Mutating a minibinder against pseudouridine-5'-phosphatase

A phenylalanine sits among charged and small residues on a helix of pseudouridine-5'-phosphatase from Delphacidae, the target here. An 81-residue minibinder is modelled across that helix and its neighbors. All structures, and every gain or loss of binding, come from computation and have not been checked by experiment.

Target sequence: MCQTPVTHIIFDVDGTLLDTESLHETAYRALADKYGKEFKSEYLPKLVGQMADVVRQNLIDLLELPVTLGEIKSFLNAMMNDKLYDANFMPGAKRLVEHFAANKIPMAVATSSSPSEMELKTKRQDKKCLFQHFSHVVCGDGDPEVKRGKPEPDIFLVCASRFPDKPEAKNILVFEDSVAGKTAALAAGMRCVMTPNPELDTKNTEDATLVINSLCDFKPEDFGLPPFQD

Starting binder: SEEERRRLEKEEKELKEQAEFIVRYVRENGDNPDERILRNMVVGFLLDARDAAEIFRPYLRKQGFSDDEIERLIELAEDFN

The binder's first helix runs past target Asp53, Arg56 and Thr68 to Phe75. Its second helix meets target Lys73, Ala78 to Asp82, and Ser116 to Leu120, and its tail lies near target Tyr85. All mutations are in the binder, and each mutant is made from and compared with the template, the best design so far.

Q: What does S1G/R6E/F80Y/N81D do? Binder Ser1 and Arg6 have no lasting contacts. In the tail, Phe80 rests against target Asn81, Asp82, Tyr85 and Leu120, and the binder's own Asn81 hydrogen-bonds to target Lys123.

A: Predicted affinity rises, and this mutant becomes the template. Tyr80 keeps the ring's contacts except Tyr85 and adds a hydrogen bond to the backbone of target Asp82. Binder Asp81 bonds to Tyr85 instead of Lys123. These bonds may help, though no mutation is tested alone.

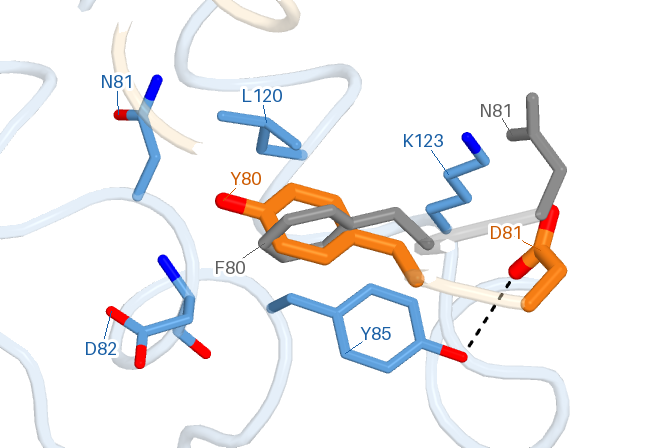
F80Y/N81D beside target Asn81, Asp82, Tyr85, Leu120 and Lys123, with old side chains gray, new ones orange and target residues blue. Throughout, dashed lines are the polar contacts of just the one model drawn; the description keeps to bonds found in a majority of the models.

Q: How does R7I/E14R/F21N/Y80E fare? Binder Arg7 grazes target Gly142, Glu14 forms a salt bridge with target Arg56, Phe21 lies against target Glu71, Ser74 and Phe75, and Tyr80 contacts target Asp82 and Leu120.

A: It is computed to be strongly unfavorable, with no reliable placement of the binder. Arg14 would face another arginine and Glu80 an aspartate, so repulsion plausibly compounds the loss of aromatic packing.

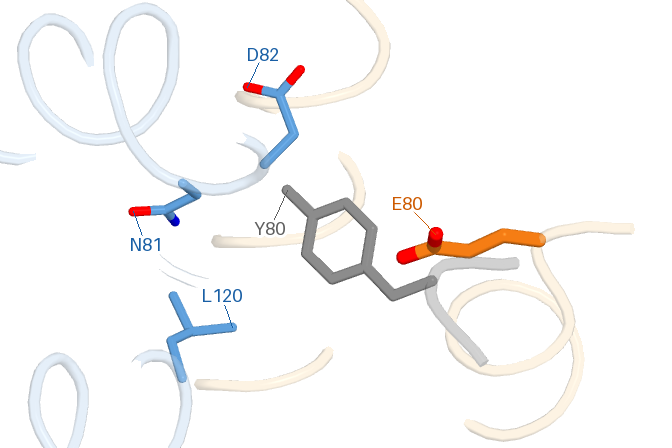
Y80E overlaid on the template's pose, near target Asn81, Asp82 and Leu120.

Q: What follows from E3Y/K10M/Q18M/F21H? Binder Glu3 and Lys10 pair with target Lys147 and Asp53. Gln18 touches target Gly70, Lys73 and Ser74, next to Phe21 on target Phe75.

A: Predicted affinity falls sharply. Met18 keeps its neighbors, and His21 hydrogen-bonds to Ser74 but leaves Glu71. Both salt bridges vanish, as does that of binder Glu14 with target Arg56, suggesting that the first helix has lost much of its electrostatic hold.

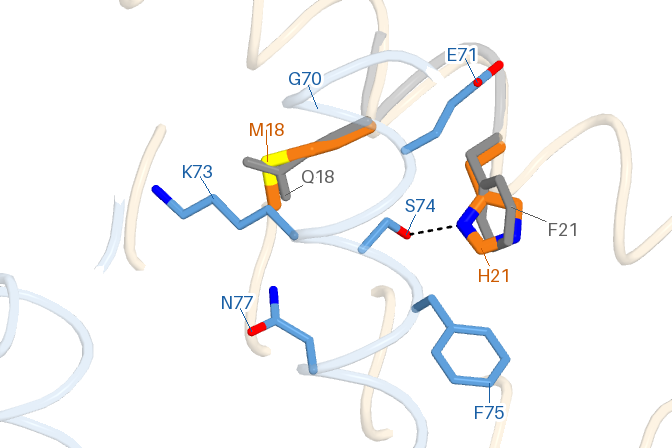
Q18M/F21H with target Gly70, Glu71, Lys73, Ser74 and Phe75.

Q: What about F21I/I37V/G44Y/Y80F? Binder Phe21 covers target Phe75, Ile37 touches target Ala78, Gly44 brushes target Asn77 and Asn81, and Tyr80 bonds to the backbone of target Asp82.

A: The change is computed to be highly unfavorable, and the complex cannot be modelled with confidence. Phe80 is accommodated in the starting design, so likelier causes are a bulky tyrosine in glycine's place or reduced packing at 21 and 37.

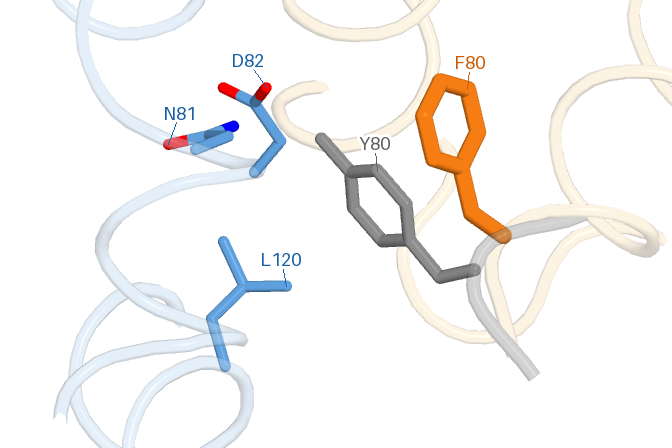
Y80F superimposed on the template's pose, beside target Asn81, Asp82 and Leu120.

Q: Does E2L/P33V matter? Neither binder Glu2, in the first helix, nor Pro33, in a loop, stays in touch with the target.

A: Predicted affinity is about level, and the template stays. The new side chains also make no lasting contact. Binder Glu3 loses its salt bridge to target Lys147, which suggests that pair is dispensable.

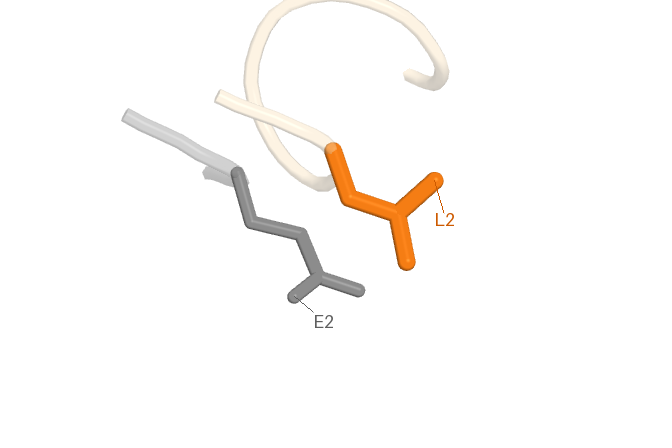
E2L, with no target residue near enough to draw.

Q: What is the effect of R7E/E17A/Q18H/R36K? Binder Arg7 skims target Gly142, Glu17 hydrogen-bonds to target Thr68 and the Gly70 backbone, and Gln18 lies over Gly70, Lys73 and Ser74. Binder Arg36 pairs with target Asp82 and bonds to the Met79 backbone.

A: Predicted affinity falls steeply, and no dependable pose emerges. Alanine cannot make the side-chain bonds of Glu17, and lysine keeps arginine's charge without its spread of hydrogen-bond donors. Either could contribute.

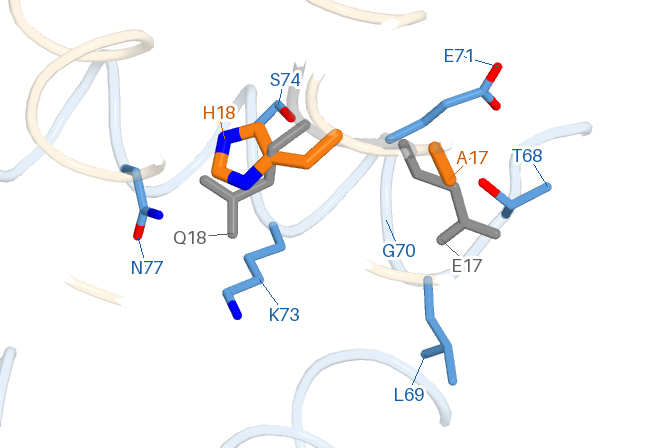
Q18H/E17A near target Thr68, Gly70, Lys73 and Ser74.

Q: How does E3S/D51H compare? Binder Glu3 pairs with target Lys147, while Asp51, in a loop, has no regular partner.

A: It is computed to be unfavorable. Ser3 makes no lasting contact, His51 settles against target Pro115, and binder Glu14 slips off target Gly70. Since the Lys147 bridge disappeared earlier at no evident cost, a shift in the binder's seating may be the better explanation.

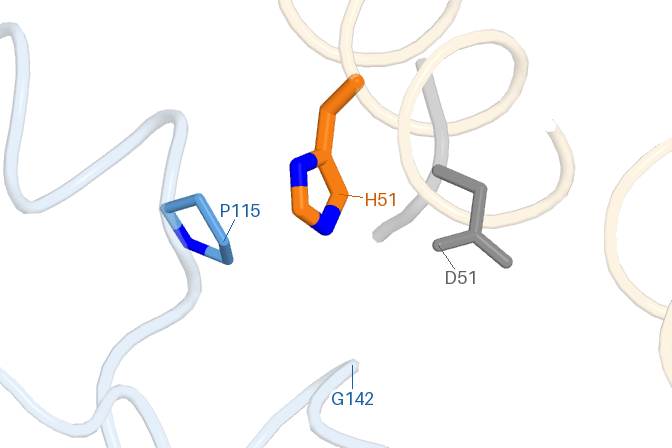
D51H near target Pro115 and Gly142, with the old binder overlaid on the new pose.

Q: What happens with E14G/E17L? Binder Glu14 pairs with target Arg56 and touches Leu69 and Gly70. One turn along, Glu17 bonds to target Thr68 and the Gly70 backbone.

A: There is a large fall in predicted affinity, and the binder's position becomes uncertain. Glu17 seems to cap the start of a target helix, where backbone NH groups welcome a carboxylate. Leucine cannot do this, while glycine at 14 removes a salt bridge and may loosen the binder's helix.

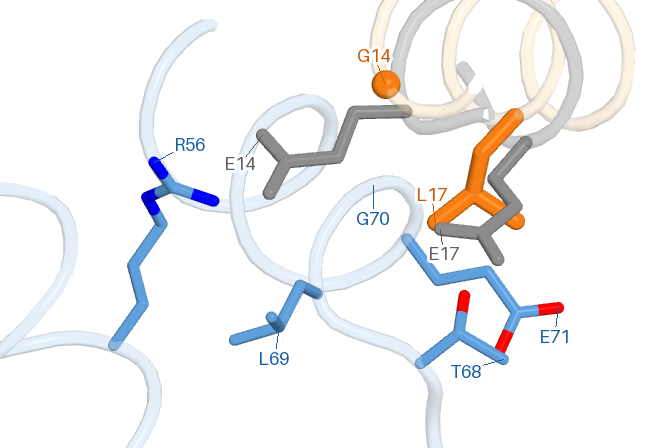
E14G/E17L placed on the template's pose, by target Arg56, Thr68, Leu69 and Gly70.

Q: Where does E20Q/A52D/Y80F/D81N lead? Binder Glu20 and Ala52 have no steady partners. Tyr80 bonds to the backbone of target Asp82, and binder Asp81 to target Tyr85.

A: The result is computed to be roughly neutral, so the template is kept. Phe80 packs as it did at the start, and binder Asn81 only grazes Tyr85 and Lys123. Both tail hydrogen bonds go without clear penalty, which weakens the case that they explain the first mutant's gain.

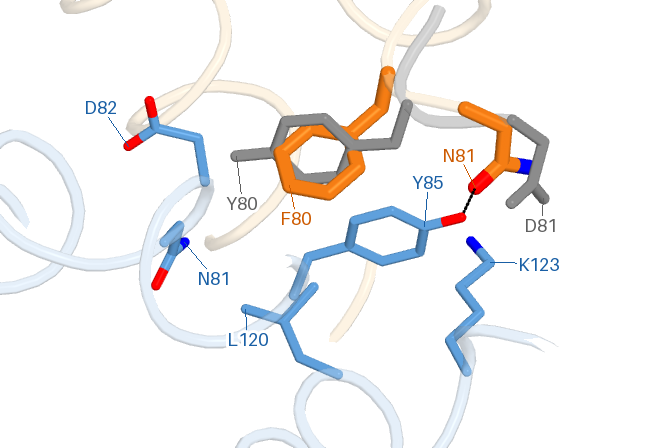
Y80F/D81N with target Asn81, Asp82, Tyr85, Leu120 and Lys123.

Q: What comes of E17Q/I37M/L47M/D48N? Binder Glu17 bonds to target Thr68, Ile37 touches target Ala78, and Leu47 meets target Ser116 and Glu119. Binder Asp48 pairs with target Lys73 and bonds to Ser116.

A: Predicted affinity falls a long way. Both methionines still pack, but Gln17 loses the Thr68 bond, and Asn48 keeps only a hydrogen bond to Lys73. The binder's bridges to target Arg56 and Lys147 also disappear. Amides appear to be poor substitutes for these acids, although the methionines may share the blame.

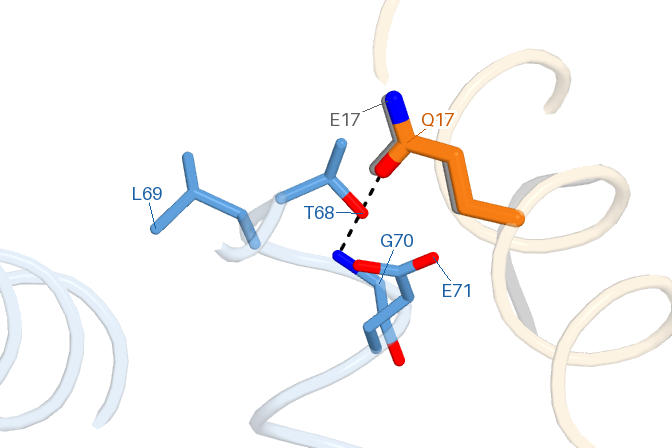
E17Q beside target Thr68, Leu69, Gly70 and Glu71.

Q: What does the pair N40K/Y80L do? Binder Asn40 nestles against target Ala78, Asn81 and Asp82, hydrogen-bonding to each, partly through backbone atoms. Binder Tyr80 also contacts Asn81 and Asp82.

A: It is computed to be very unfavorable, and yields no trustworthy complex. A short amide both donates and accepts hydrogen bonds at close range, which a long lysine probably cannot reproduce. Losing the ring at 80 may add to the cost.

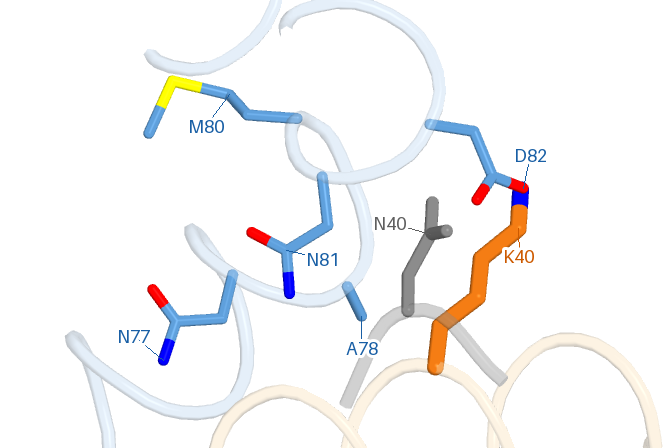
N40K among target Asn77, Ala78, Met80, Asn81 and Asp82.

Q: How does Q18G/R36D/D48T/Y80I turn out? Binder Gln18 covers target Gly70, Lys73 and Ser74. Arg36 and Asp48 pair with target Asp82 and Lys73, and Tyr80 reaches target Leu120.

A: Predicted affinity falls heavily, with no clear docking position. Asp36 would bring like charge toward Asp82, and Thr48 cannot form a salt bridge. Together with reduced packing at 18 and 80, this probably weakens the whole site.

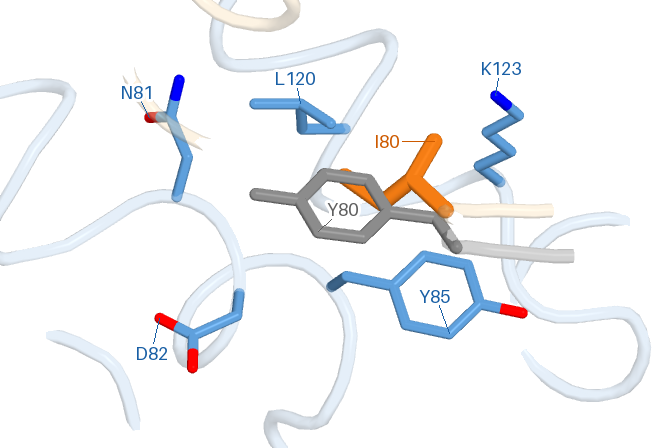
Y80I overlaid on the template's pose, near target Asn81, Asp82, Tyr85 and Leu120.

Q: What about K10L/I37V? Binder Lys10 pairs with target Asp53, and Ile37 leans on target Ala78.

A: Predicted affinity falls. Leu10 finds no partner, the shorter Val37 hardly reaches Ala78, and binder Glu3 parts from target Lys147. The lost Asp53 bridge and thinner packing are both plausible causes.

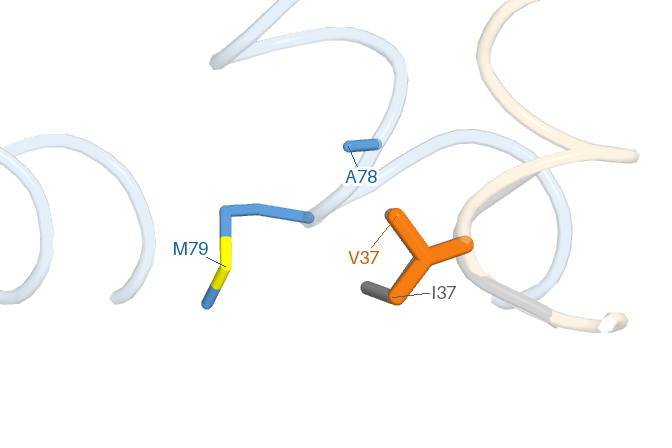
I37V next to target Ala78 and Met79.

Q: Does E12R/V26I change anything? Binder Glu12 and Val26 lie in the first helix, neither in sustained contact with the target.

A: It is computed to be favorable and becomes the new template. Arg12 and Ile26 make no lasting target contacts either, so the contacts do not explain the gain. A steadier helix or altered overall charge is possible.

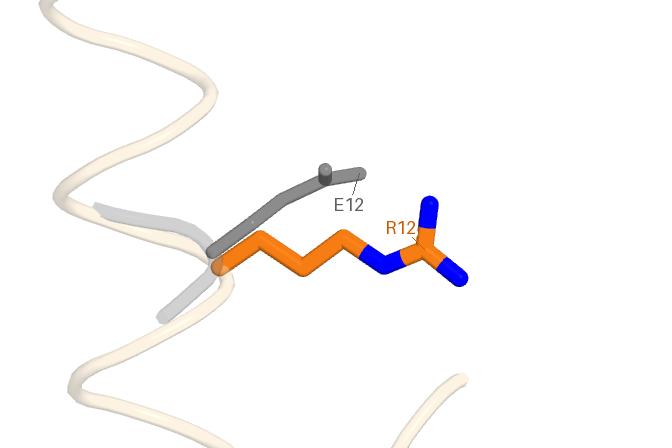
E12R, with no target residue close enough to show.

Q: What results from E3S/R24D/D79A/Y80F? Binder Glu3 now only skims target Lys147, Arg24 pairs with target Glu71, and Asp79 has no partner. Binder Tyr80 touches target Asn81, Asp82, Tyr85 and Leu120.

A: Predicted affinity falls markedly. Asp24 loses the Glu71 bridge, Phe80 leaves the target, and binder Asp81 gives up Tyr85 and approaches the like-charged target Glu119. A new bridge from binder Arg50 to Glu119 does not compensate. Phe80 packs well in other designs, so the charge reversal at 24 or the change at 79 seems more responsible.

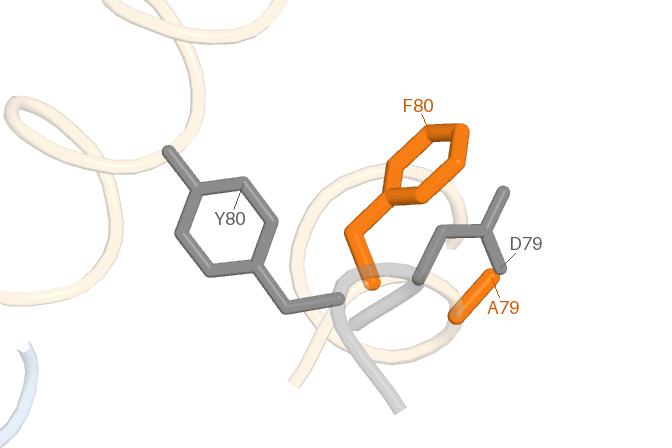
Y80F/D79A with the old binder overlaid on the new pose and no target residue in drawing range.

Q: How does E14Q/R36K/N40D/G44N fare? Binder Glu14 and Arg36 pair with target Arg56 and Asp82. Asn40 bonds to target Ala78, Asn81 and Asp82, and Gly44 passes target Asn77 and Asn81.

A: It is computed to be severely unfavorable, and the binding mode is unresolved. Asp40 would lose the amide's donor group and put negative charge beside Asp82. Neutralizing position 14 and enlarging 44 could also hurt.

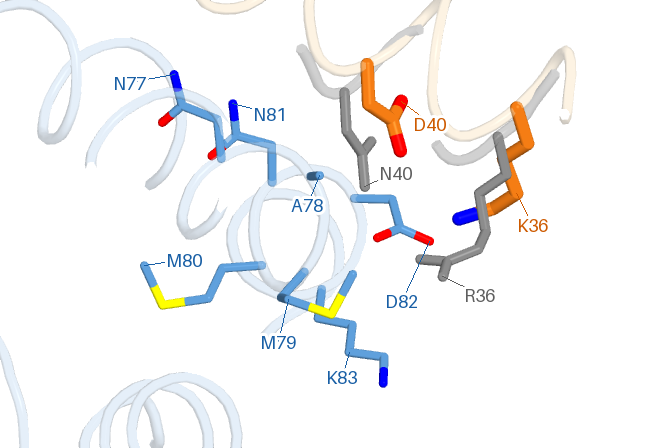
N40D/R36K superimposed on the template's pose, near target Ala78, Met79, Asn81, Asp82 and Lys83.

Q: What is the effect of E3K/F21Y/L47H/D48N? Binder Glu3 brushes target Lys147, and Phe21 rests on target Glu71, Ser74 and Phe75. Leu47 covers target Ser116, Glu119 and Leu120, while Asp48 pairs with target Lys73.

A: Predicted affinity falls greatly, without a credible pose. Asn48 again removes a charge, His47 makes a nonpolar contact polar, and the hydroxyl of Tyr21 may not fit. Their effects cannot be separated.

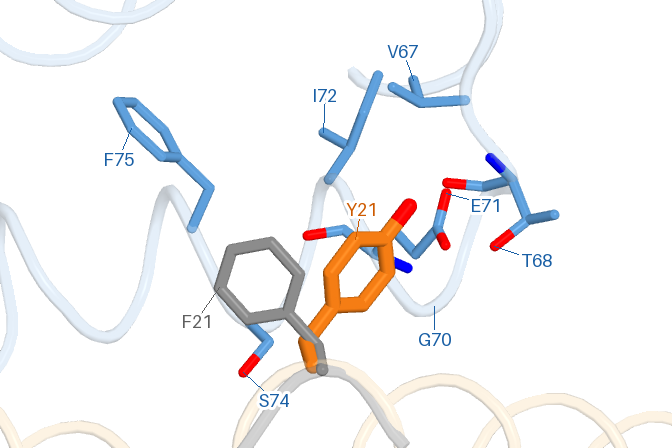
F21Y placed on the template's pose, by target Glu71, Ser74 and Phe75.

The best design overall carries S1G/R6E/E12R/V26I/F80Y/N81D. Its predicted affinity exceeds that of the start, and its interface is modelled with confidence.

Final binder: GEEERERLEKERKELKEQAEFIVRYIRENGDNPDERILRNMVVGFLLDARDAAEIFRPYLRKQGFSDDEIERLIELAEDYD

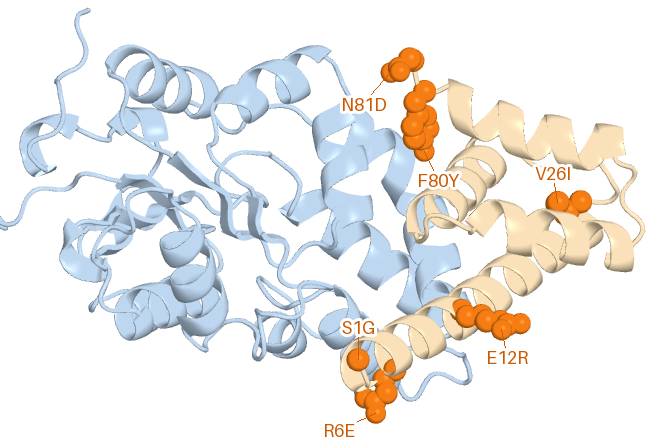
The whole final complex, with the target pale blue, the binder pale orange and side chains that differ from the start as orange spheres.

The predictions favor a binder that matches this target's charges, with the caution that every mutant combines several mutations. That means bases at binder 10, 24 and 36 for target Asp53, Glu71 and Asp82, and acids at binder 14 and 48 for target Arg56 and Lys73. They also favor Glu17 at target Thr68 and Gly70, and the neutral amide of Asn40 among target Ala78, Asn81 and Asp82.

For packing, the models prefer binder Gln18 over target Gly70 to Ser74, Phe21 against target Phe75, Leu47 near target Leu120, and tyrosine or phenylalanine at 80. They disfavor combinations that reverse or neutralize the central charges, replace the ring at 21, remove the ring at 80, put a charge at 40 or enlarge Gly44.